# Mutations in a minibinder against a Bacillota HIT domain-containing protein

The starting design was a helical minibinder of 72 residues that could not be placed with confidence on its target, a HIT domain-containing protein from Bacillota. All structures and binding outcomes described here were computed, and none was tested by experiment.

Target sequence: MSCKMCDKQKNIKDDPYFIMELETGYVILGWFQRFKGYTVFNCKEHGPELHNLEHSFKIKHLEEMSIVAEAVSNIFKPDKMNYELLGNGCPHIHWHLYPRVKGDTPIVSSVYQLSNEELFDESTRPNEEQREELKEKIKNEIVLLLSR

Starting design: SDFTPEEKKQIVAAMKQNFSREHLKKIIASALGRDEDEELSEEELDAALEEVIDPDFMFVMDFMDKVGYVPN

The predicted pose of the binder on its target:
Amino acid sequence: MSCKMCDKQKNIKDDPYFIMELETGYVILGWFQRFKGYTVFNCKEHGPELHNLEHSFKIKHLEEMSIVAEAVSNIFKPDKMNYELLGNGCPHIHWHLYPRVKGDTPIVSSVYQLSNEELFDESTRPNEEQREELKEKIKNEIVLLLSR
Amino acid sequence: SDFTPEEKKQIVAAMKQNFSREHLKKIIASALGRDEDEELSEEELDAALEEVIDPDFMFVMDFMDKVGYVPN
């Protein structure tokens, strides 16, 4: 079975949640914004493992992932960034970048200890105007950080 | 669609196992572009789960990472 993420990337720029393309990956706004500023960084290479990436590409990819996380942190001012590289459902390398603030969960816990109802809460999905505002803020900050 | 009919059936089966019907109504209503105050009937939910819905790719990716579902 072909990788669905690889296939999606052929047209990722048309996705309403697409923010921008970097050298090694695509920046995409997270669909549920319980953790405001939640952002996904999809690797251009399938992987499937981080350690499978060619060395120079891997280093650049990690640098770009860190720049995306820095941009999100600068904008949303979390108490802590959570960096999740999982892939049990889709092995294609992709990062979940969650800006965490005290009290954003009932008990201090990782994102994935939330119930499905809590994590996939439709009330946290941005409307079109909110989505475009979030995308623009994140994109502009990434561009600024890349220029330094 | 980003998913084959077979993949959609597997995704729907996983959604049924992992969400209450009330929550599924909210997810499906949003996917269909319904207003927040328009409740899905049980019949509409059943129809959407069987034949109509084309799941959003990013939702499915997040969902599969959380529940560990892998389409065959």

Each mutant was made from, and compared with, the working design, meaning the best design up to that point. All mutations were in the binder.

## 1. Glutamine at position 19

The first mutant carried glutamine in place of Phe19, a loop residue with no assignable target contacts. It was predicted to perform worse than the working design and was set aside. Its placement was also uncertain, so no contact explained the cost of exchanging an aromatic ring for a polar amide.

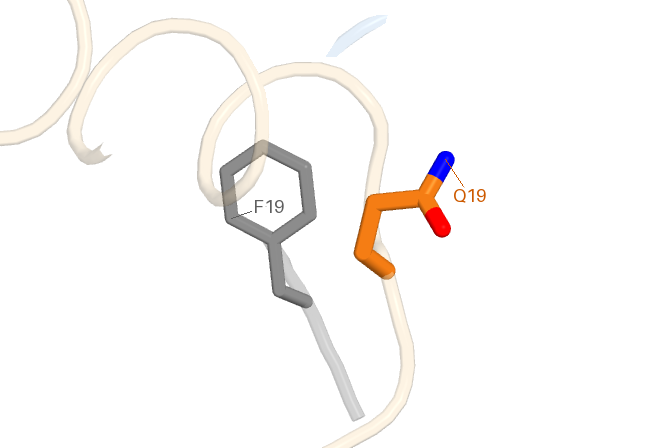
Glutamine (orange) in place of Phe19 (gray), with the old binder laid onto the new pose; target residues, blue in other close-ups, are too distant to be drawn. These views use one predicted model apiece and draw its polar contacts as dashes; the text follows the consensus of the predictions, so the two can differ.

## 2. Arginine at position 19

This mutant had arginine in place of the same loop residue, Phe19. Its predicted association with the target was disfavored relative to the working design. The long, positively charged side chain brought no reliable binding mode, and the reason remained unknown.

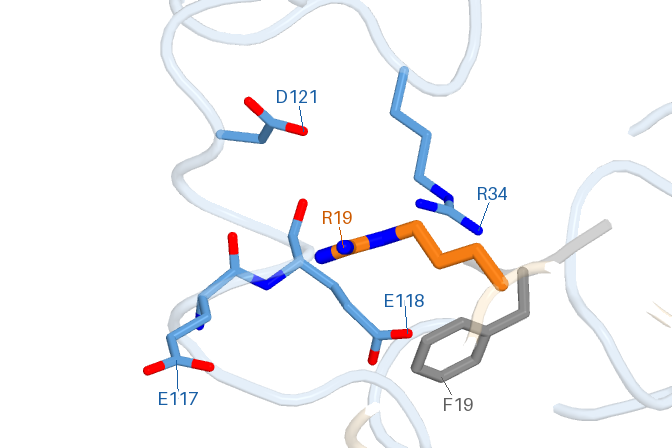
Arginine in place of Phe19, with the old binder laid onto the new pose, near target Arg34, Glu117, Glu118 and Asp121.

## 3. Positions 18, 19 and 65

Serine in place of Asn18 (helix 1), tyrosine in place of Phe19 (loop) and valine in place of Asp65 (helix 4) were combined, all at sites with undefined contacts. Against the working design, the mutant lost on predicted affinity. It too lacked a dependable pose, and the loss could not be assigned to any one mutation.

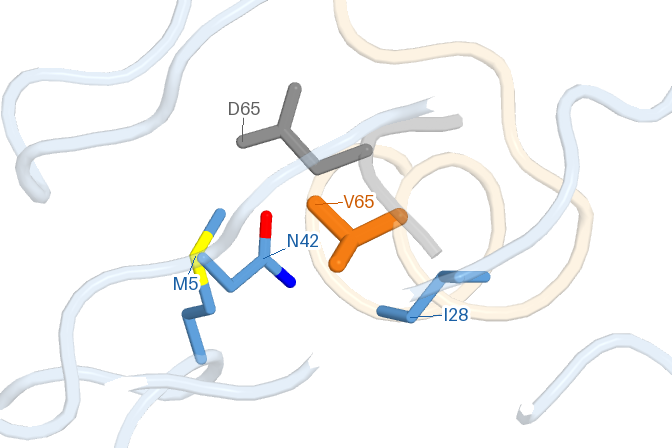
Valine in place of Asp65, with the old binder laid onto the new pose, near target Met5, Ile28 and Asn42.

## 4. Methionine at position 19

Methionine in place of Phe19 kept the loop position hydrophobic but made its side chain more flexible. Predicted binding suffered, and the pose stayed unresolved. Together with the glutamine and arginine mutants, this suggested that the ring's shape mattered, although no contacts could confirm it.

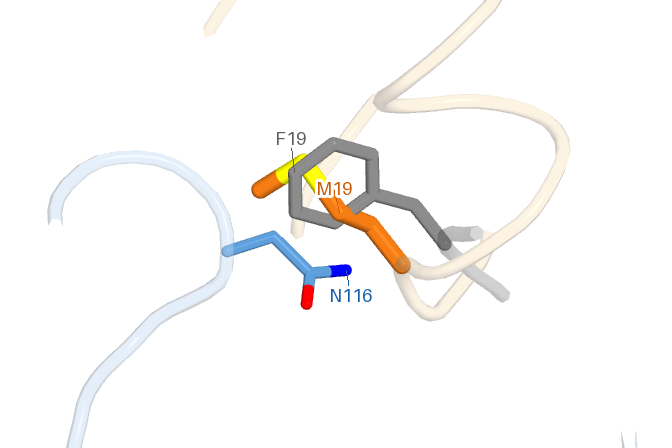
Methionine in place of Phe19, with the old binder laid onto the new pose, near target Asn116.

## 5. Proline at position 59

Proline was put in place of Phe59, a helix 4 residue with no established partners. Modelling suggested that this loosened binding relative to the working design. No trustworthy interface emerged, but proline lacks a backbone amide hydrogen and may have disturbed the helix while also removing a large nonpolar surface.

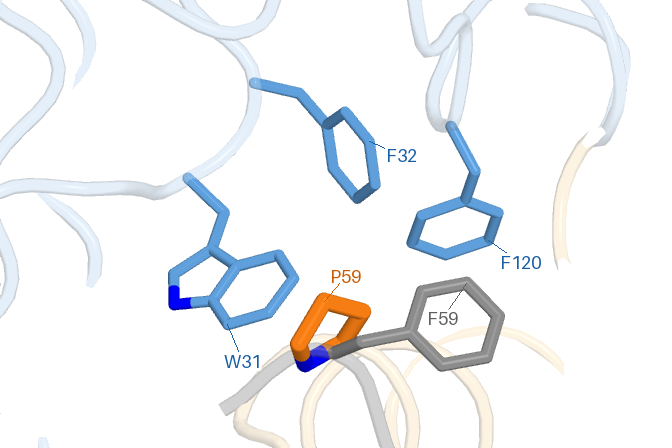
Proline in place of Phe59, with target Trp31, Phe32 and Phe120.

## 6. Glycine at position 18

This mutant carried glycine in place of Asn18, in helix 1, where contacts were likewise undetermined. The computed comparison put it below the working design. Its position on the target remained doubtful; the tendency of glycine to destabilize helices was one possible cause of the loss.

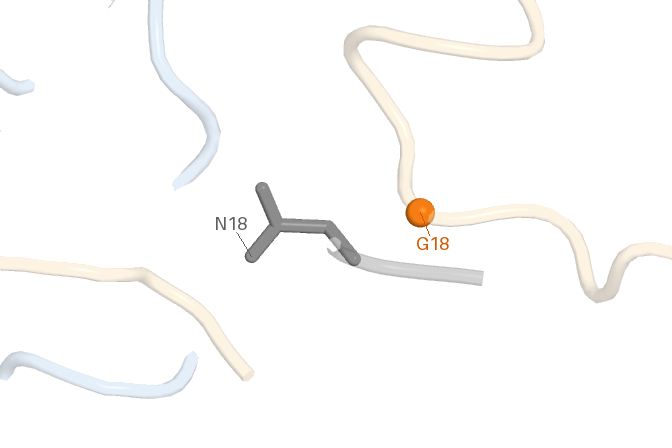
Glycine in place of Asn18, with the old binder laid onto the new pose and no target residue near enough to draw.

## 7. Valine at position 56

Valine in place of Asp56 removed a negative charge from a loop position with no known partner. The mutant was predicted to perform about on par with the working design and was not retained. It gave no dependable contacts to interpret.

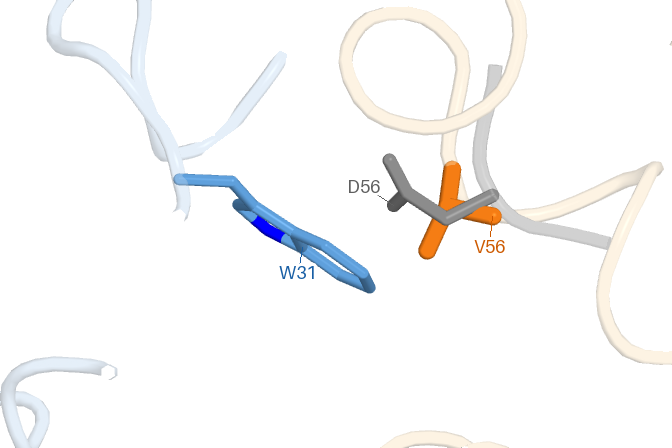
Valine in place of Asp56, with target Trp31.

## 8. Histidine at position 62

Histidine was put in place of Asp62, a helix 4 residue whose contacts could not be assigned. Predicted association with the target was favored over the working design, and this mutant took its place.

The binder now adopted a well-defined pose. His62 nestled among target Trp31, Tyr38, His96, Tyr112 and Phe120, and formed hydrogen bonds to target Tyr38, Tyr98 and Tyr112. This aromatic pocket, lined with hydroxyl groups, probably suited an imidazole, which can both lie against rings and form hydrogen bonds. A charged aspartate would be costlier to bury there.

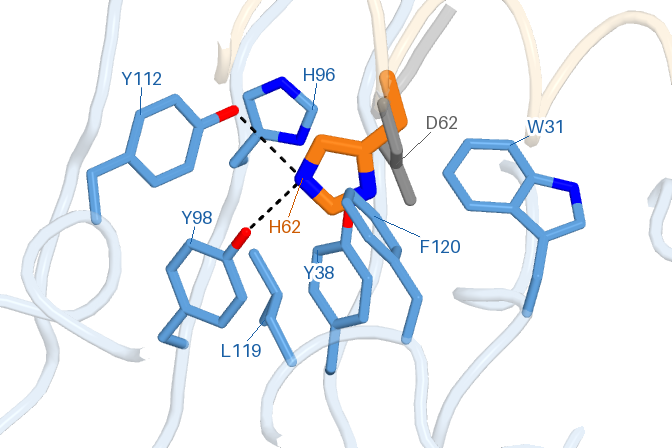
Histidine in place of Asp62, with target Trp31, Tyr38, His96, Tyr98, Tyr112 and Phe120.

## 9. Positions 18, 23 and 62

This mutant combined leucine in place of Asn18, valine in place of His23 and tyrosine in place of His62. Asn18 had hydrogen-bonded to target Asn116, and His62 had occupied the aromatic pocket. His23, in helix 2, had rested against target Glu117 and hydrogen-bonded to it and to the backbone of target Phe120.

The mutant lost to the working design on predicted affinity, and its pose was no longer reliable. Leucine and valine cannot make side-chain hydrogen bonds, and tyrosine may have been too large for the pocket, but these effects were not separated.

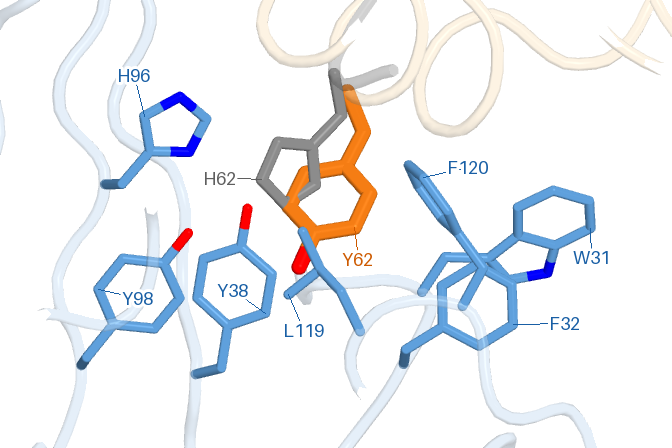
Tyrosine in place of His62, with target Trp31, Phe32, Tyr38, His96, Tyr98 and Phe120.

## 10. Valine at position 14

Valine was put in place of Ala14, a helix 1 residue without persistent target contact. Predicted binding was essentially unaffected, and alanine was kept. Val14 also stayed clear of the target, which probably explained the tolerance. Elsewhere, binder Asp65 gained contact with target Leu86, while binder Lys26 lost contact with target Glu122.

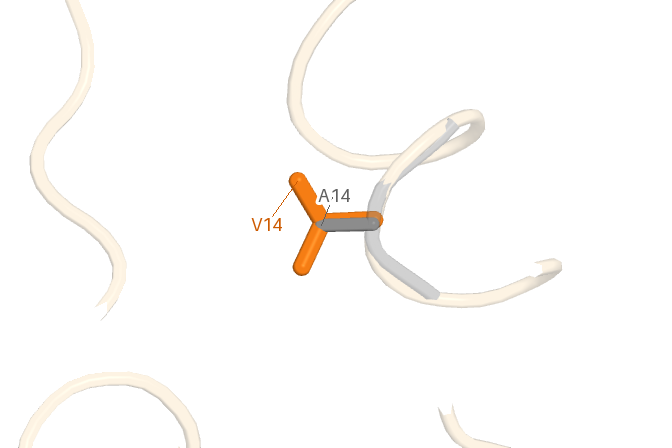
Valine in place of Ala14, with no target residue near enough to draw.

## 11. Positions 20, 23 and 57

The mutations were tyrosine in place of Ser20, arginine in place of His23 and glutamine in place of Phe57. The loop residue Ser20 had made a backbone hydrogen bond to target Glu117, and His23 had engaged target Glu117 and Phe120. Phe57, in helix 4, had lain against target Lys4, Met5 and Lys8.

The mutant was predicted to perform far worse than the working design and could not be placed with confidence. Crowding near target Glu117, or loss of nonpolar contact with the target's N-terminal helix, could have been responsible; neither was isolated.

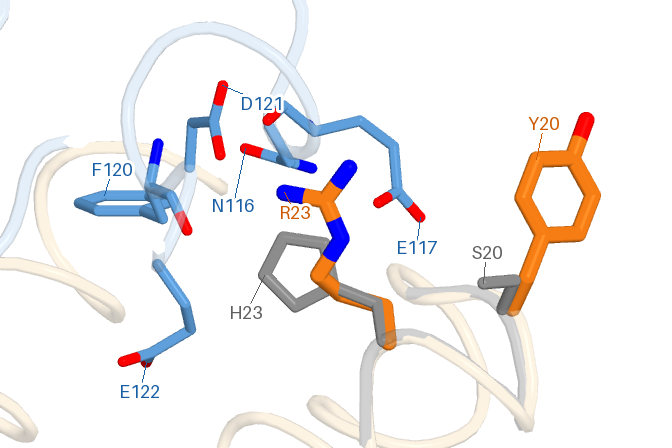
Arginine in place of His23 and tyrosine in place of Ser20, with the mutant laid onto the earlier pose, near target Asn116, Glu117, Phe120, Asp121 and Glu122.

## 12. Positions 3, 7 and 30

This mutant had glutamate in place of Phe3, isoleucine in place of Glu7 and glutamate in place of Ser30. Phe3, in the N-terminal loop, had touched target Lys4, with which Glu7 of helix 1 formed a salt bridge. Ser30, in helix 2, had hydrogen-bonded to target Glu122 and Arg125.

Predicted association was disfavored relative to the working design, and the pose became uncertain. Removal of the salt bridge, loss of the ring and a new negative charge beside target Glu122 were all plausible contributors.

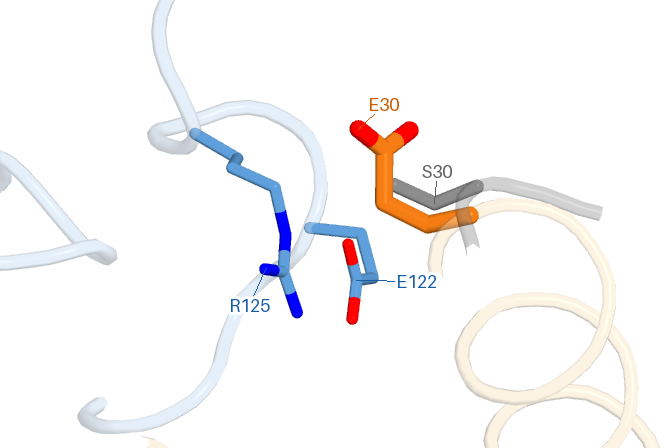
Glutamate in place of Ser30, with target Glu122 and Arg125.

## 13. Valine at position 66

Valine was put in place of Lys66, in helix 4. The lysine had run alongside target Tyr112, Asn116, Leu119 and Phe120, hydrogen-bonding to Asn116 and to the backbone of target Leu114.

Against the working design, the mutant lost heavily on predicted affinity, and no reliable pose remained. Lysine apparently supplied both a long aliphatic stem for packing and a terminal amine for hydrogen bonding. Valine has neither the reach nor the polar tip, and is also less suited to a helix.

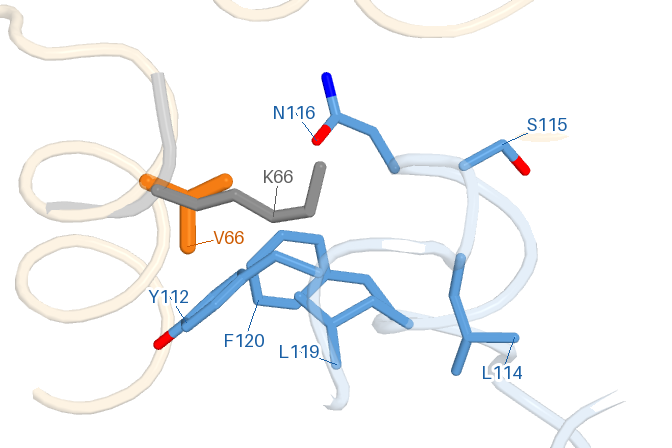
Valine in place of Lys66, with target Tyr112, Leu114, Ser115, Asn116, Leu119 and Phe120.

## 14. Tyrosine at position 3

Tyrosine in place of Phe3 added a hydroxyl to the loop residue that touched target Lys4. The computed comparison found the mutant roughly equivalent to the working design, and it was not adopted. Tyr3 made the same contact, suggesting that either ring sufficed. Binder Phe57 gained contact with target Cys90, and binder Lys26 parted from target Glu122.

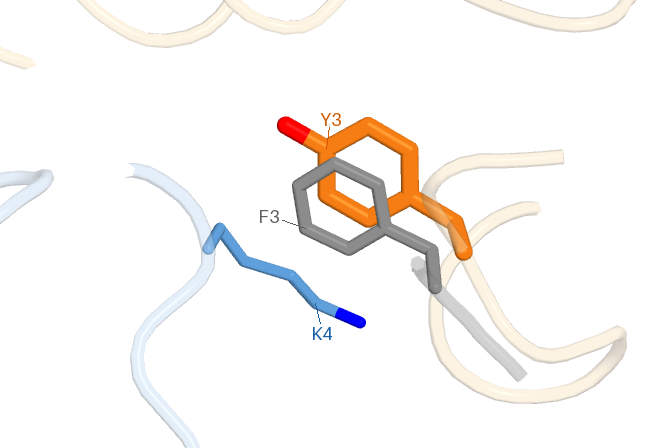
Tyrosine in place of Phe3, with target Lys4.

## 15. Leucine at position 2

Leucine was put in place of Asp2, a loop residue that had engaged the target only through a backbone hydrogen bond to its Lys4. The mutant won on predicted affinity by a large margin and became the working design.

Leu2 kept the backbone bond and also settled against target Asp7 and Lys8. It probably added nonpolar contact while removing a negative charge near target Asp7. Further away, new hydrogen bonds joined binder Ser20 to target Glu117 and binder His62 to target Trp31, although binder Asp56 came close to the similarly charged target Glu122.

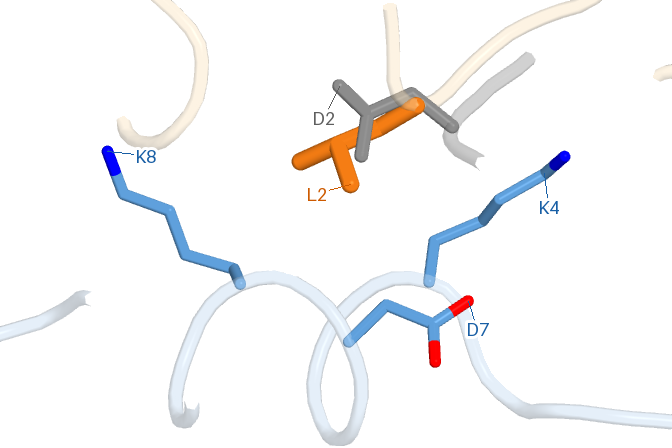
Leucine in place of Asp2, with target Lys4, Asp7 and Lys8.

## 16. Serine at position 65

This mutant carried serine in place of Asp65, in helix 4. The aspartate had contacted target Gly87, Gly89 and Cys90, with hydrogen bonds to target His94 and the backbone of Gly89 and Cys90.

Predicted binding was about unchanged, and aspartate was retained. Ser65 touched only target Gly89, which binder Val70 no longer reached. The lost contacts did not explain the tie; perhaps the aspartate's hydrogen bonds had only just repaid the cost of removing its charge from water.

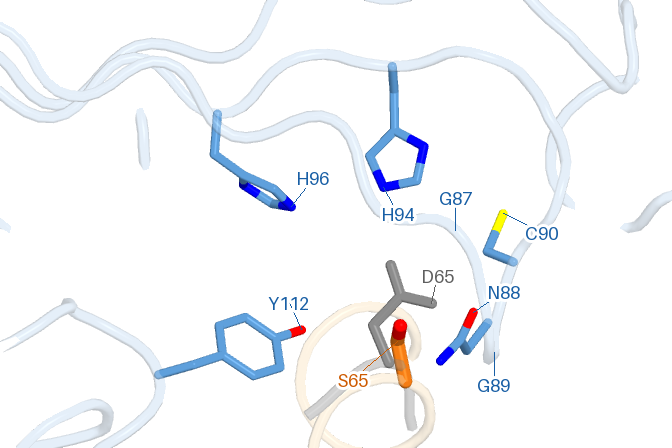
Serine in place of Asp65, with target Gly87, Asn88, Gly89, Cys90 and His94.

## 17. Positions 31, 58 and 69

Valine in place of Ala31 (helix 2), tryptophan in place of Met58 (helix 4) and phenylalanine in place of Tyr69 (loop) were introduced together. Binder Ala31 had made no lasting contact, Met58 had lain against target Met5, Lys8 and Trp31, and Tyr69 had grazed target Gly89.

The modelled complex suggested tighter binding than that of the working design, and all three mutations were carried forward. Trp58 kept the methionine's partners, extended to target Ile12, Asp15, Tyr17 and Ile28, and hydrogen-bonded to Asp15. Val31 only brushed target Arg125, as Phe69 did target Gly89. Elsewhere, binder Ser30 lost its hydrogen bond to target Arg125, binder Phe59 left target Trp31, and binder Asp56 was no longer close to target Glu122. Better filling of a largely hydrophobic pocket by Trp58 was a plausible explanation, but no mutation was tested alone.

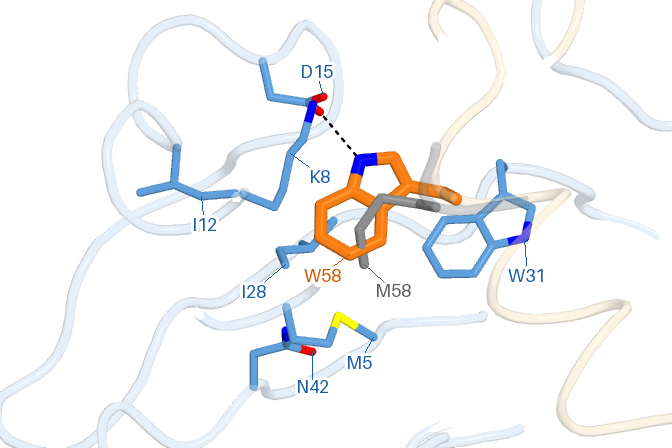
Tryptophan in place of Met58, with target Met5, Lys8, Ile12, Asp15, Ile28 and Trp31.

## 18. Phenylalanine at position 58

Phenylalanine was put in place of Trp58, which had filled that pocket and hydrogen-bonded to target Asp15. The computed comparison put the mutant about level with the working design, so tryptophan stayed.

Phe58 lost the hydrogen bond and the contact with target Tyr17 but kept the other partners, implying that an aromatic ring could serve without the indole's hydrogen bond. Binder Asp65 gained contact with target Gly87, Gly89 and Cys90, while binder His62 lost its packing and hydrogen bond with target Tyr112, so compensating shifts may also have contributed.

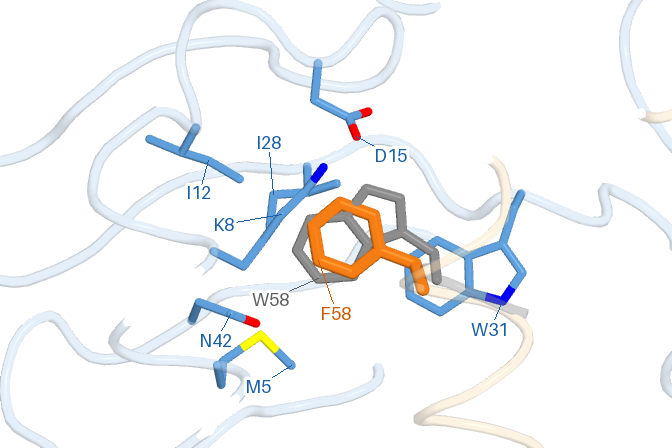
Phenylalanine in place of Trp58, with target Met5, Lys8, Ile12, Asp15, Ile28 and Trp31.

## The resulting design and the target's preferences

The best design overall was mutant 17, which differed from the start by Leu2, Val31, Trp58, His62 and Phe69. Its interface was modelled with confidence, and it was predicted to bind far better than the starting design.

Final design: SLFTPEEKKQIVAAMKQNFSREHLKKIIASVLGRDEDEELSEEELDAALEEVIDPDFWFVMHFMDKVGFVPN

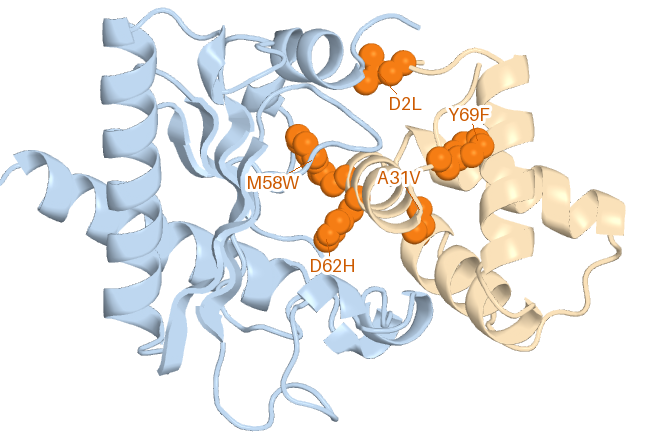
The whole final complex, with the target in pale blue, the binder in pale orange and the side chains that differ from the start as orange spheres.

The predictions favored an interface centered on binder helix 4. They called for histidine at position 62, in the target's tyrosine-lined pocket, and a long lysine at 66, reaching target Leu114 and Asn116. Tryptophan or phenylalanine suited position 58, against target Met5, Ile12, Ile28 and Trp31. Beside the target's N-terminal helix, leucine was strongly preferred to aspartate at binder position 2, and phenylalanine or tyrosine served at 3. Binder Glu7 and Phe57 also met that helix, while binder Asn18, Phe19, Ser20, His23 and Ser30 lined the target stretch from Asn116 to Glu122.

The predictions argued against aspartate at 62, valine at 66, proline at 59, glycine at 18 and the tested replacements of Phe19. They also disfavored combinations that altered the polar partners of target Lys4, Glu117 or Glu122, although individual contributions were unresolved. Valine at 14 and serine at 65 were tolerated, the latter showing that a well-connected side chain was not always needed for predicted binding.